Biochemist: The target is the polyisoprenoid-binding protein YceI from Rehaibacterium terrae: MFRSLFLAAFTLGLAAPSPAAERWAFDKAHTQVLFTVDHLGFTELTGQFRVIDGELMLDREDLTRSSVRATIRADSVDMNHDRLNAHLRNPDFFDVENHPELGFVSTAVERVGEDALKLHGELTMLGRTLPVVLDVKINQIGSHPLRGTPYAGFTATGRLDRTAWGMGYLAGPIGADIGIRINLEAAPVQE

The starting design is a 64-residue minibinder: QKNWTLPSIVAIMLRQRRERKERRRRRRENGDPPPPPDPLAAEEEAAPDNTLTPSEQESLRLLQ

A model of the two together, with the target as the first chain:
């Protein structure tokens, strides 16, 4: 008299969900934060910040679930002119002794085209935090041709009024309306 | 925007200095906490009303 009791366990084969967003580090050698400012109506001068850090949380399946934060050392401002750079560090402009960093924290990402996003965030400058919106072009999300590993590139553009953050010195002759261009290259963080 | 002149730029500098000095005076009269350090404030307080400070002179040179 043999009684085999095989209890058939119903295992629901739940595949572990892939992480929705992954941590991606900035490639600092290939990442740029640029700005433009009108000079007396003659040209838009281009400046940069040389020291940038941050983190991209990239959801490659749904880019709108992605987020980004960045910090910028204010004393790294560079107009390619030593005396002008020193002048911009003064209290009339970036006031770097009292406000050593600029900060950006994203709040929303919208898809507006196949290769186009709208990035909402909050910019902190001179101790004031105000909303900004950047237009983002997705240049490429794929494999790095030399490294063979995941890699991505984006260009973000926008404009802001520097006087809104309290940087009103010589507004007019030095444009209040600031152009923003950010080139970001990033790769996944290996943990 | 395109017709900036030396007198108009100097007028902006002097007006903005008067506005900064007035804000500092109001803070003191109101008993507000002292503002963050501003190394240019002493230059501005000491300057004659129609004379540019060293920092304002540098601003003007860099605009040129």
């Amino acid at each position: 008299m043999f009684r085999s009791l095989f209890l058939a366990a119903f295992t629901l084969g739940l595949a572990a969900p892939s992480p929705a967003a992954e941590r991606w580090a900035f490639d600092k050698a290939h990442t740029q934060v640029l700005f433009t400012v009108d000079h007396l109506g003659f040209t838009e001068l281009t400046g940069q910040f040389r020291v940038i850090d941050g983190e991209l949380m990239l959801d490659r399946e749904d880019l709108t679930r992605s987020s980004v934060r960045a910090t910028i050392r204010a004393d790294s401002v560079d107009m390619n002119h030593d005396r002008l750079n020193a002048h911009l560090r003064n209290p009339d402009f970036f006031d770097v002794e009292n406000h050593p960093e600029l900060g950006f924290v994203s709040t929303a990402v919208e898809r507006v085209g196949e290769d186009a996003l709208k990035l909402h965030g909050e910019l902190t400058m001179l101790g004031r935090t105000l909303p900004v919106v950047l237009d983002v072009k997705i240049n490429q999300i794929g494999s790095h041709p030399l490294r063979g590993t995941p890699y991505a590139g984006f260009t973000a553009t926008g404009r802001l009024d520097r006087t809104a953050w309290g940087m009103g010195y010589l507004a007019g002759p030095i444009g209040a309306d600031i152009g923003i261009r950010i080139n970001l290259e990033a790769a996944p963080v290996q943990e | 925007q395109k017709n900036w002149t030396l007198p108009s730029i100097v007028a902006i500098m002097l007006r903005q200095r008067r506005e900064r000095k007035e804000r500092r005076r109001r803070r003191r009269e109101n008993g507000d906490p002292p503002p963050p350090p501003d190394p240019l404030a002493a230059e501005e307080e000491a300057a004659p009303d129609n004379t540019l400070t060293p920092s304002e002179q540098e601003s003007l040179r860099l605009l040129q």

Where do they meet?

Structural biologist: Mostly at the target's loops, including Gly168 to Ile174, Leu40 and Asn90 to Asn98, and at a target helix bearing Arg83, Leu84 and His87. The binder's first and third helices supply most of the contacts. All structures and binding effects here are computed, not measured.

Biochemist: What does p.Ser55Asn do in the binder's third helix?

Structural biologist: It is predicted to be advantageous. Serine only grazes the target's His87, Asn90 and Asp92, whereas asparagine hydrogen-bonds to Asn90 and Asp92. The longer amide probably reaches partners that the hydroxyl cannot. This mutant becomes the parent sequence, the one that new mutations are made on and compared with.

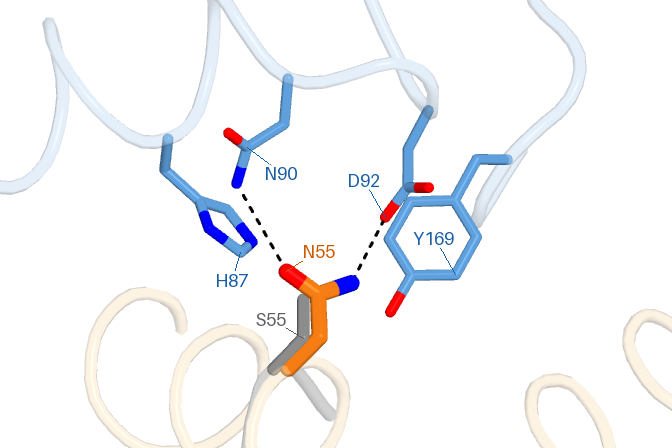
The p.Ser55Asn mutation beside target His87, Asn90, Asp92 and Tyr169, with the old side chain gray, the new one orange and target residues blue. Each close-up shows one of several predicted models, with close polar atoms joined by dashes; only those that persist from model to model count as bonds in the text.

Biochemist: And p.Arg61His, p.Leu62Ala and p.Leu63Phe together, in the same helix?

Structural biologist: That mutant ranks far lower. Histidine removes a like-charge pairing with target Arg83, but alanine keeps only His87 of the leucine's partners, losing Arg83 and Leu84. Phenylalanine leaves target Leu40 and picks up Leu84, His87, Phe93 and Leu170. Binder Pro36 also loses target Asn98. Disturbed packing at the end of the helix is a plausible cause, though no single mutation can be blamed.

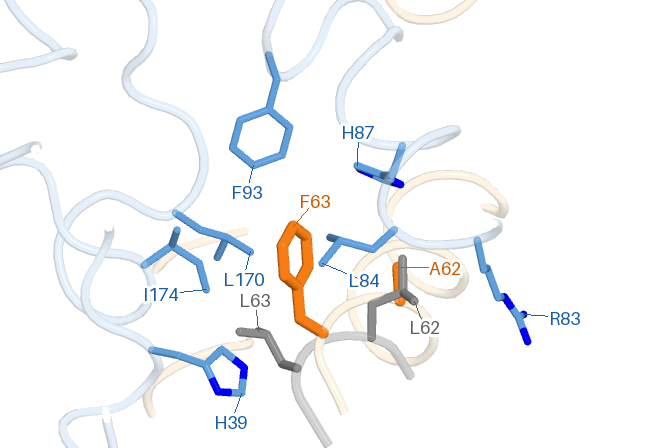
The p.Leu63Phe and p.Leu62Ala mutations with target His39, Arg83, Leu84, His87, Phe93, Leu170 and Ile174.

Biochemist: What about p.Gln1Pro, at the binder's N-terminus?

Structural biologist: It is predicted to be tolerated, ranking about level with the parent sequence. Neither residue makes a lasting contact with the target, which may be why it matters so little. The binder keeps Gln1.

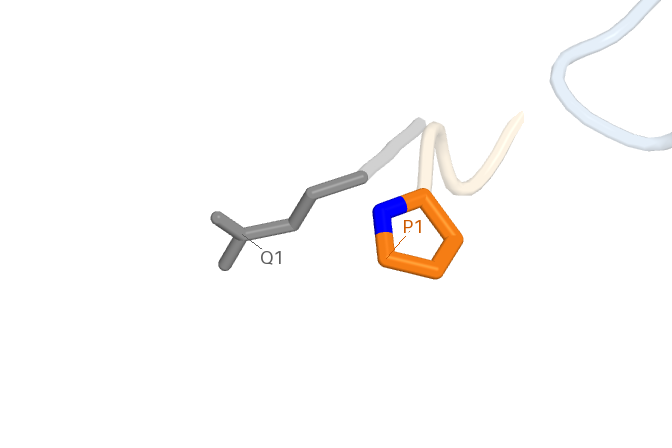
The p.Gln1Pro mutation, with no target residue near enough to be drawn.

Biochemist: How does p.Trp4Gln fare, in that same opening loop?

Structural biologist: It ranks lower. Tryptophan lies against the target's Leu40, Gly172 and Pro173, while glutamine retains only Leu40, and binder Leu63 loses its own contact with that residue. A broad aromatic ring seems to cover this nonpolar patch better than a slim polar chain.

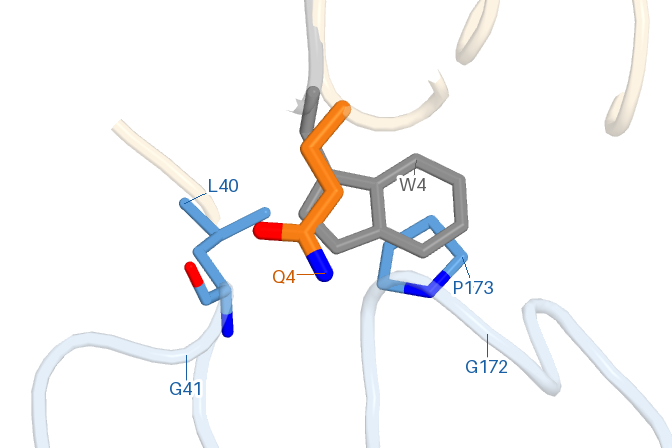
The p.Trp4Gln mutation with target Leu40, Gly41, Gly172 and Pro173.

Biochemist: Suppose the third helix takes p.Glu56Phe, p.Glu58Tyr and p.Leu63Ala.

Structural biologist: The combination is predicted to be severely damaging, and the binder can no longer be placed reliably. In the parent sequence, Glu56 just brushes target Tyr169, Glu58 forms a salt bridge with target Arg83, and Leu63 rests on target Leu40 and Ile174. Giving up both a charge pair and a hydrophobic side chain could explain it, but there are no dependable new contacts to inspect.

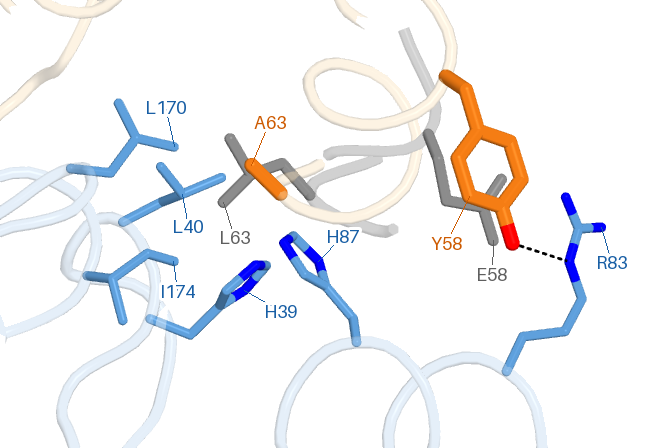
The p.Leu63Ala and p.Glu58Tyr mutations with target His39, Leu40, Arg83, His87, Leu170 and Ile174.

Biochemist: And p.Glu58Lys alone?

Structural biologist: This mutant ranks lower. Lysine still lies against target His87, as glutamate does, but the salt bridge to Arg83 is gone. With the charge reversed and that packing kept, the likely lesson is that the target's arginine favors an acidic partner.

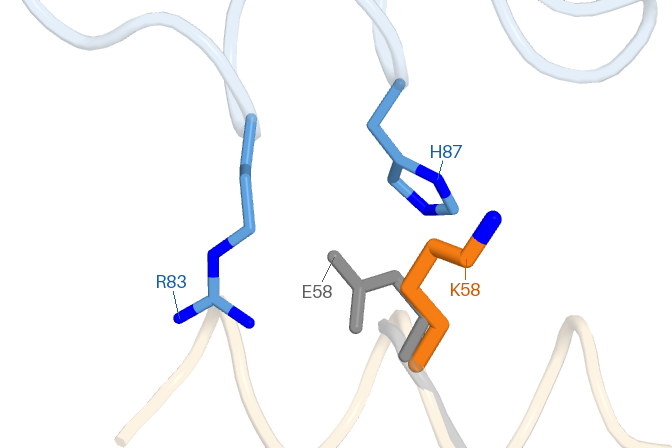
The p.Glu58Lys mutation with target Arg83 and His87.

Biochemist: In the first helix, what comes of p.Gln16Ala?

Structural biologist: It is predicted to be strongly damaging. Glutamine hydrogen-bonds to the backbone of target Gly168 and Leu170 and leans on Tyr169. Alanine holds none of these, and binder Leu63 loses target Leu40 too. Loops often leave backbone groups free to bond, and the glutamine amide appears to use them to fix the helix in place.

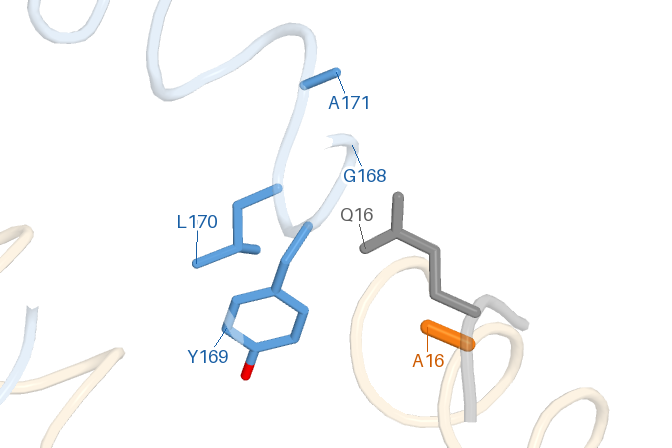
The p.Gln16Ala mutation with target Gly168, Tyr169, Leu170 and Ala171.

Biochemist: What if p.Ile9Val in that helix is combined with p.Pro37Tyr and p.Asp38Val in the loop that follows?

Structural biologist: The mutant ranks far lower, with no trustworthy binding arrangement. In the parent sequence, Ile9 touches target Pro173, the backbone of Pro37 hydrogen-bonds to target Asn98, and Asp38 sits on target Pro91. Valine shortens the reach at position 9, and replacing a proline may loosen the loop, but these effects cannot be separated.

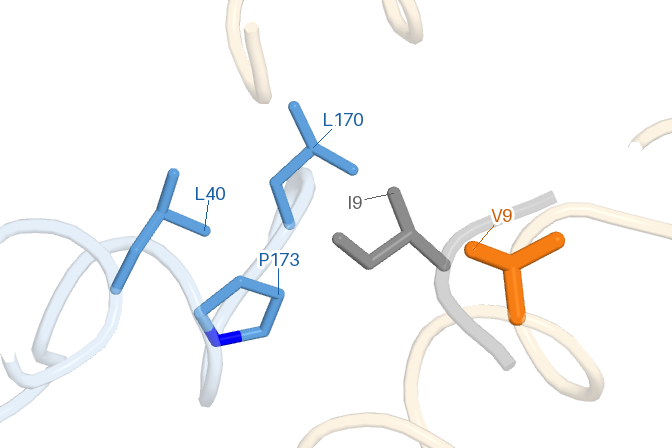
The p.Ile9Val mutation with target Leu40, Leu170 and Pro173.

Biochemist: How about p.Arg20Lys in the first helix, p.Pro36Tyr in the loop and p.Asn55Tyr?

Structural biologist: Together they are predicted to be damaging. Binder Lys20 gains a salt bridge to target Asp92, where arginine only skims Tyr169, and binder Tyr36 adds target His99 to the existing Asn98 contact. However, binder Tyr55 trades hydrogen bonds for packing against target His87, Asn90, Asp92 and Tyr169. Binder Asp38 also loses target Pro91, and binder Leu63 loses target Leu40. Those losses may outweigh the gains.

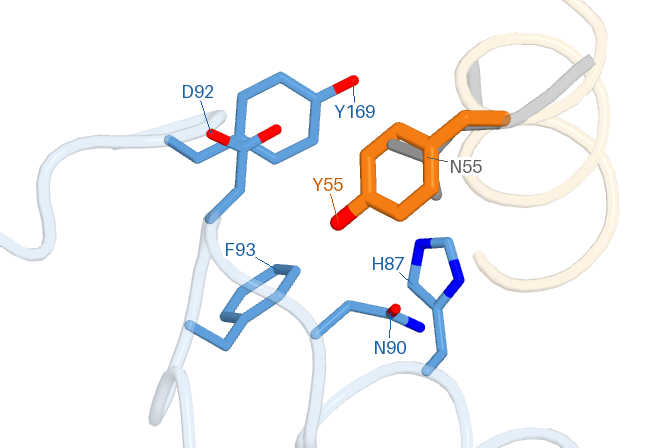
The p.Asn55Tyr mutation with target His87, Asn90, Asp92, Phe93 and Tyr169.

Biochemist: And p.Gln16Trp with p.Pro36Asn and p.Asn55Lys?

Structural biologist: That ranks far below the parent sequence, and the binder's position becomes uncertain. The mutations replace the amides that bond to the target's Gly168 and Leu170 backbone and to its Asn90 and Asp92, along with the proline touching its Asn98. Losing binder Gln16 would fit the alanine result, although it is not isolated here.

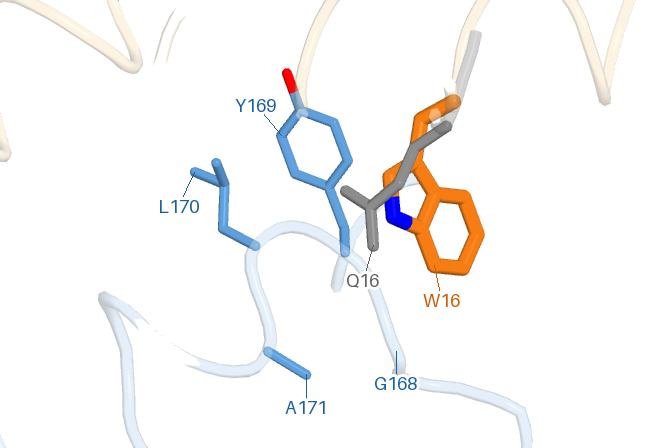
The p.Gln16Trp mutation with target Gly168, Tyr169, Leu170 and Ala171.

Biochemist: What does p.Leu62Thr do by itself?

Structural biologist: The prediction is that it is damaging. Threonine still touches target Arg83 and Leu84, and hydrogen-bonds to His87 where leucine packs against it. But binder Ser59 loses its own bond to that histidine, binder Glu58 shifts its packing from His87 to Arg83, and binder Pro36 loses target Asn98. The new bond seems merely to replace an old one, at the cost of leucine's larger nonpolar surface.

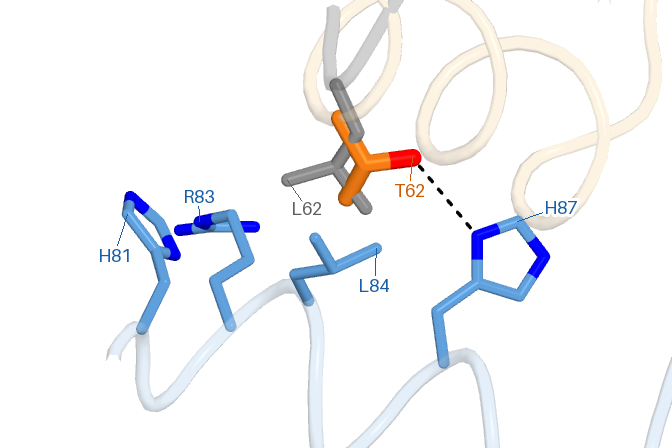
The p.Leu62Thr mutation with target His81, Arg83, Leu84 and His87.

Biochemist: And p.Asn55His?

Structural biologist: It is predicted to be tolerated, with no clear change in rank. Histidine keeps the hydrogen bond to target Asp92 and, though it loses the one to Asn90, packs against His87, Asn90 and Asp92. The extra packing may compensate. Asn55 stays in the parent sequence.

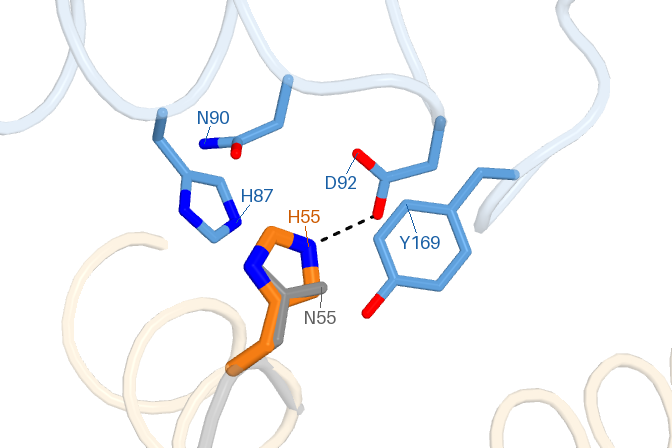
The p.Asn55His mutation with target His87, Asn90, Asp92 and Tyr169.

Biochemist: What happens with p.Glu58Lys, p.Arg61Ile and p.Leu63Ile?

Structural biologist: The mutant ranks much lower. Neither Lys58 nor Ile61 of the binder stays in touch with the target, so the like-charge pairing with Arg83 goes, but so does the salt bridge. Binder Ile63 keeps the backbone bond to target His39 and the packing on Leu40 and Ile174, adding Leu170. The charge reversal, which ranks lower alone, probably contributes, but the contacts do not fully explain the larger drop.

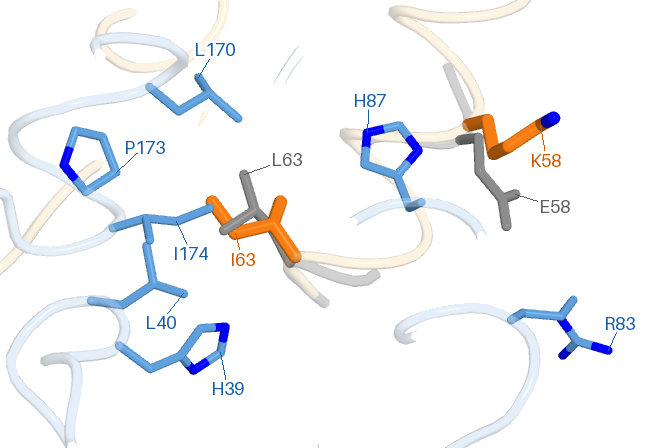
The p.Leu63Ile and p.Glu58Lys mutations with target His39, Leu40, Arg83, His87, Leu170, Pro173 and Ile174.

Biochemist: And p.Met13Leu and p.Arg20Lys in the first helix, with p.Pro39Glu in the loop?

Structural biologist: This set is predicted to be advantageous and becomes the parent sequence. Leucine keeps methionine's contact with target Leu170 and adds Tyr169. Lysine again forms the salt bridge to target Asp92, and glutamate lies on target Pro91 as proline did. Fuller packing and the charge pair could both help, but neither is tested alone, and p.Arg20Lys also appears in a lower-ranking mutant.

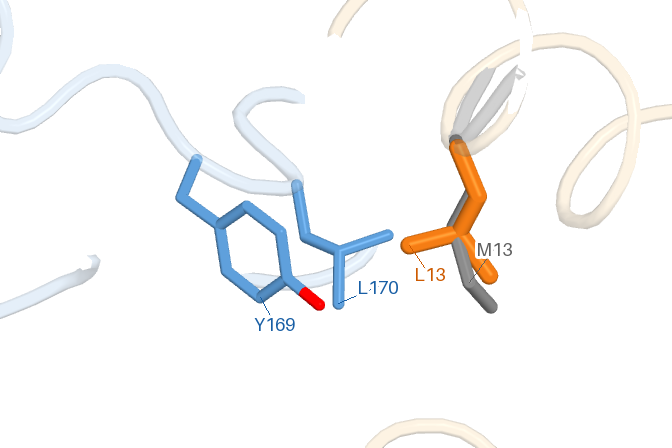
The p.Met13Leu mutation with target Tyr169 and Leu170.

Biochemist: What about p.Asp38Glu, in the loop?

Structural biologist: It ranks lower than the new parent sequence. Aspartate rests against target Pro91, whereas glutamate finds no stable contact, and binder Pro36 loses target Asn98. The charge is unchanged, so the extra methylene presumably upsets how the loop sits.

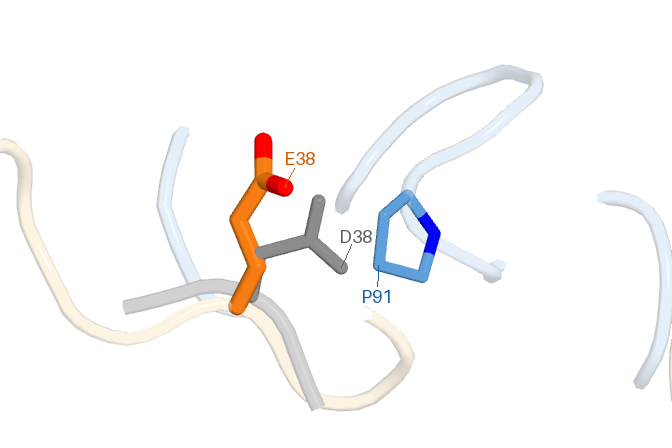
The p.Asp38Glu mutation with target Pro91.

Biochemist: And p.Leu40Ile in the binder's second helix, with p.Glu56Lys and p.Leu62Ile?

Structural biologist: They are predicted to be highly damaging, leaving no reliable model of the complex. In the parent sequence, Leu40 touches target Pro91, Glu56 grazes target Tyr169, and Leu62 lies on target Arg83, Leu84 and His87. Isoleucine branches nearer the backbone and may fit these helices less well, but the charge reversal could matter too.

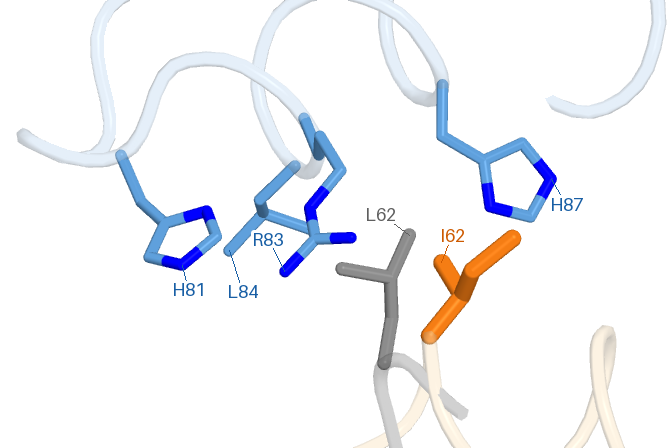
The p.Leu62Ile mutation with target His81, Arg83, Leu84 and His87.

Biochemist: Which design comes out best?

Structural biologist: The one carrying p.Met13Leu, p.Arg20Lys, p.Pro39Glu and p.Ser55Asn. It ranks far higher than the starting design, and its interface is predicted with confidence.

Its sequence is: QKNWTLPSIVAILLRQRREKKERRRRRRENGDPPPPPDELAAEEEAAPDNTLTPNEQESLRLLQ

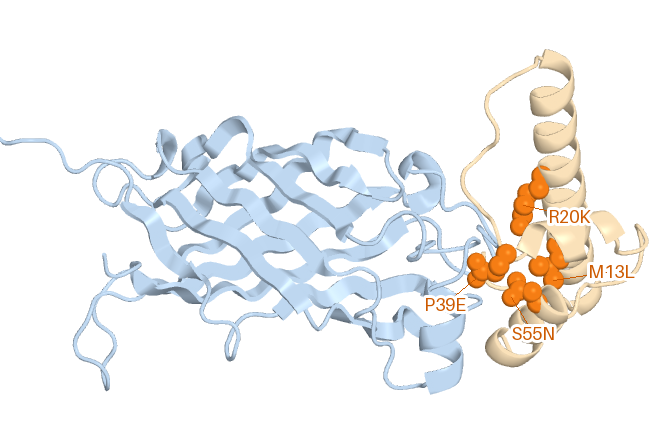
The whole final complex, with the target pale blue, the binder pale orange and side chains that differ from the start shown as orange spheres.

Biochemist: So what does this target want from a binder?

Structural biologist: The predictions favor nonpolar cover combined with well-placed polar groups. Binder Trp4 supplies a broad ring over target Leu40, Gly172 and Pro173, and binder Leu62 a nonpolar side chain against the target helix. Binder Ile9, Ile12, Leu13 and Leu63 extend the cover around target Leu170, though none is tested singly.

Among the polar positions, the predictions favor glutamine at 16 for the target's loop backbone, asparagine or histidine at 55 to bond with target Asp92, and an acid at 58 facing target Arg83. Lysine at 20 pairs with target Asp92, but its own benefit is unproven.

They argue against stripping the amide from binder Gln16, reversing the charge at 58, or putting smaller polar residues at 4 and 62. Even lengthening binder Asp38 ranks lower, so keeping the same charge is not enough where the loop meets target Pro91.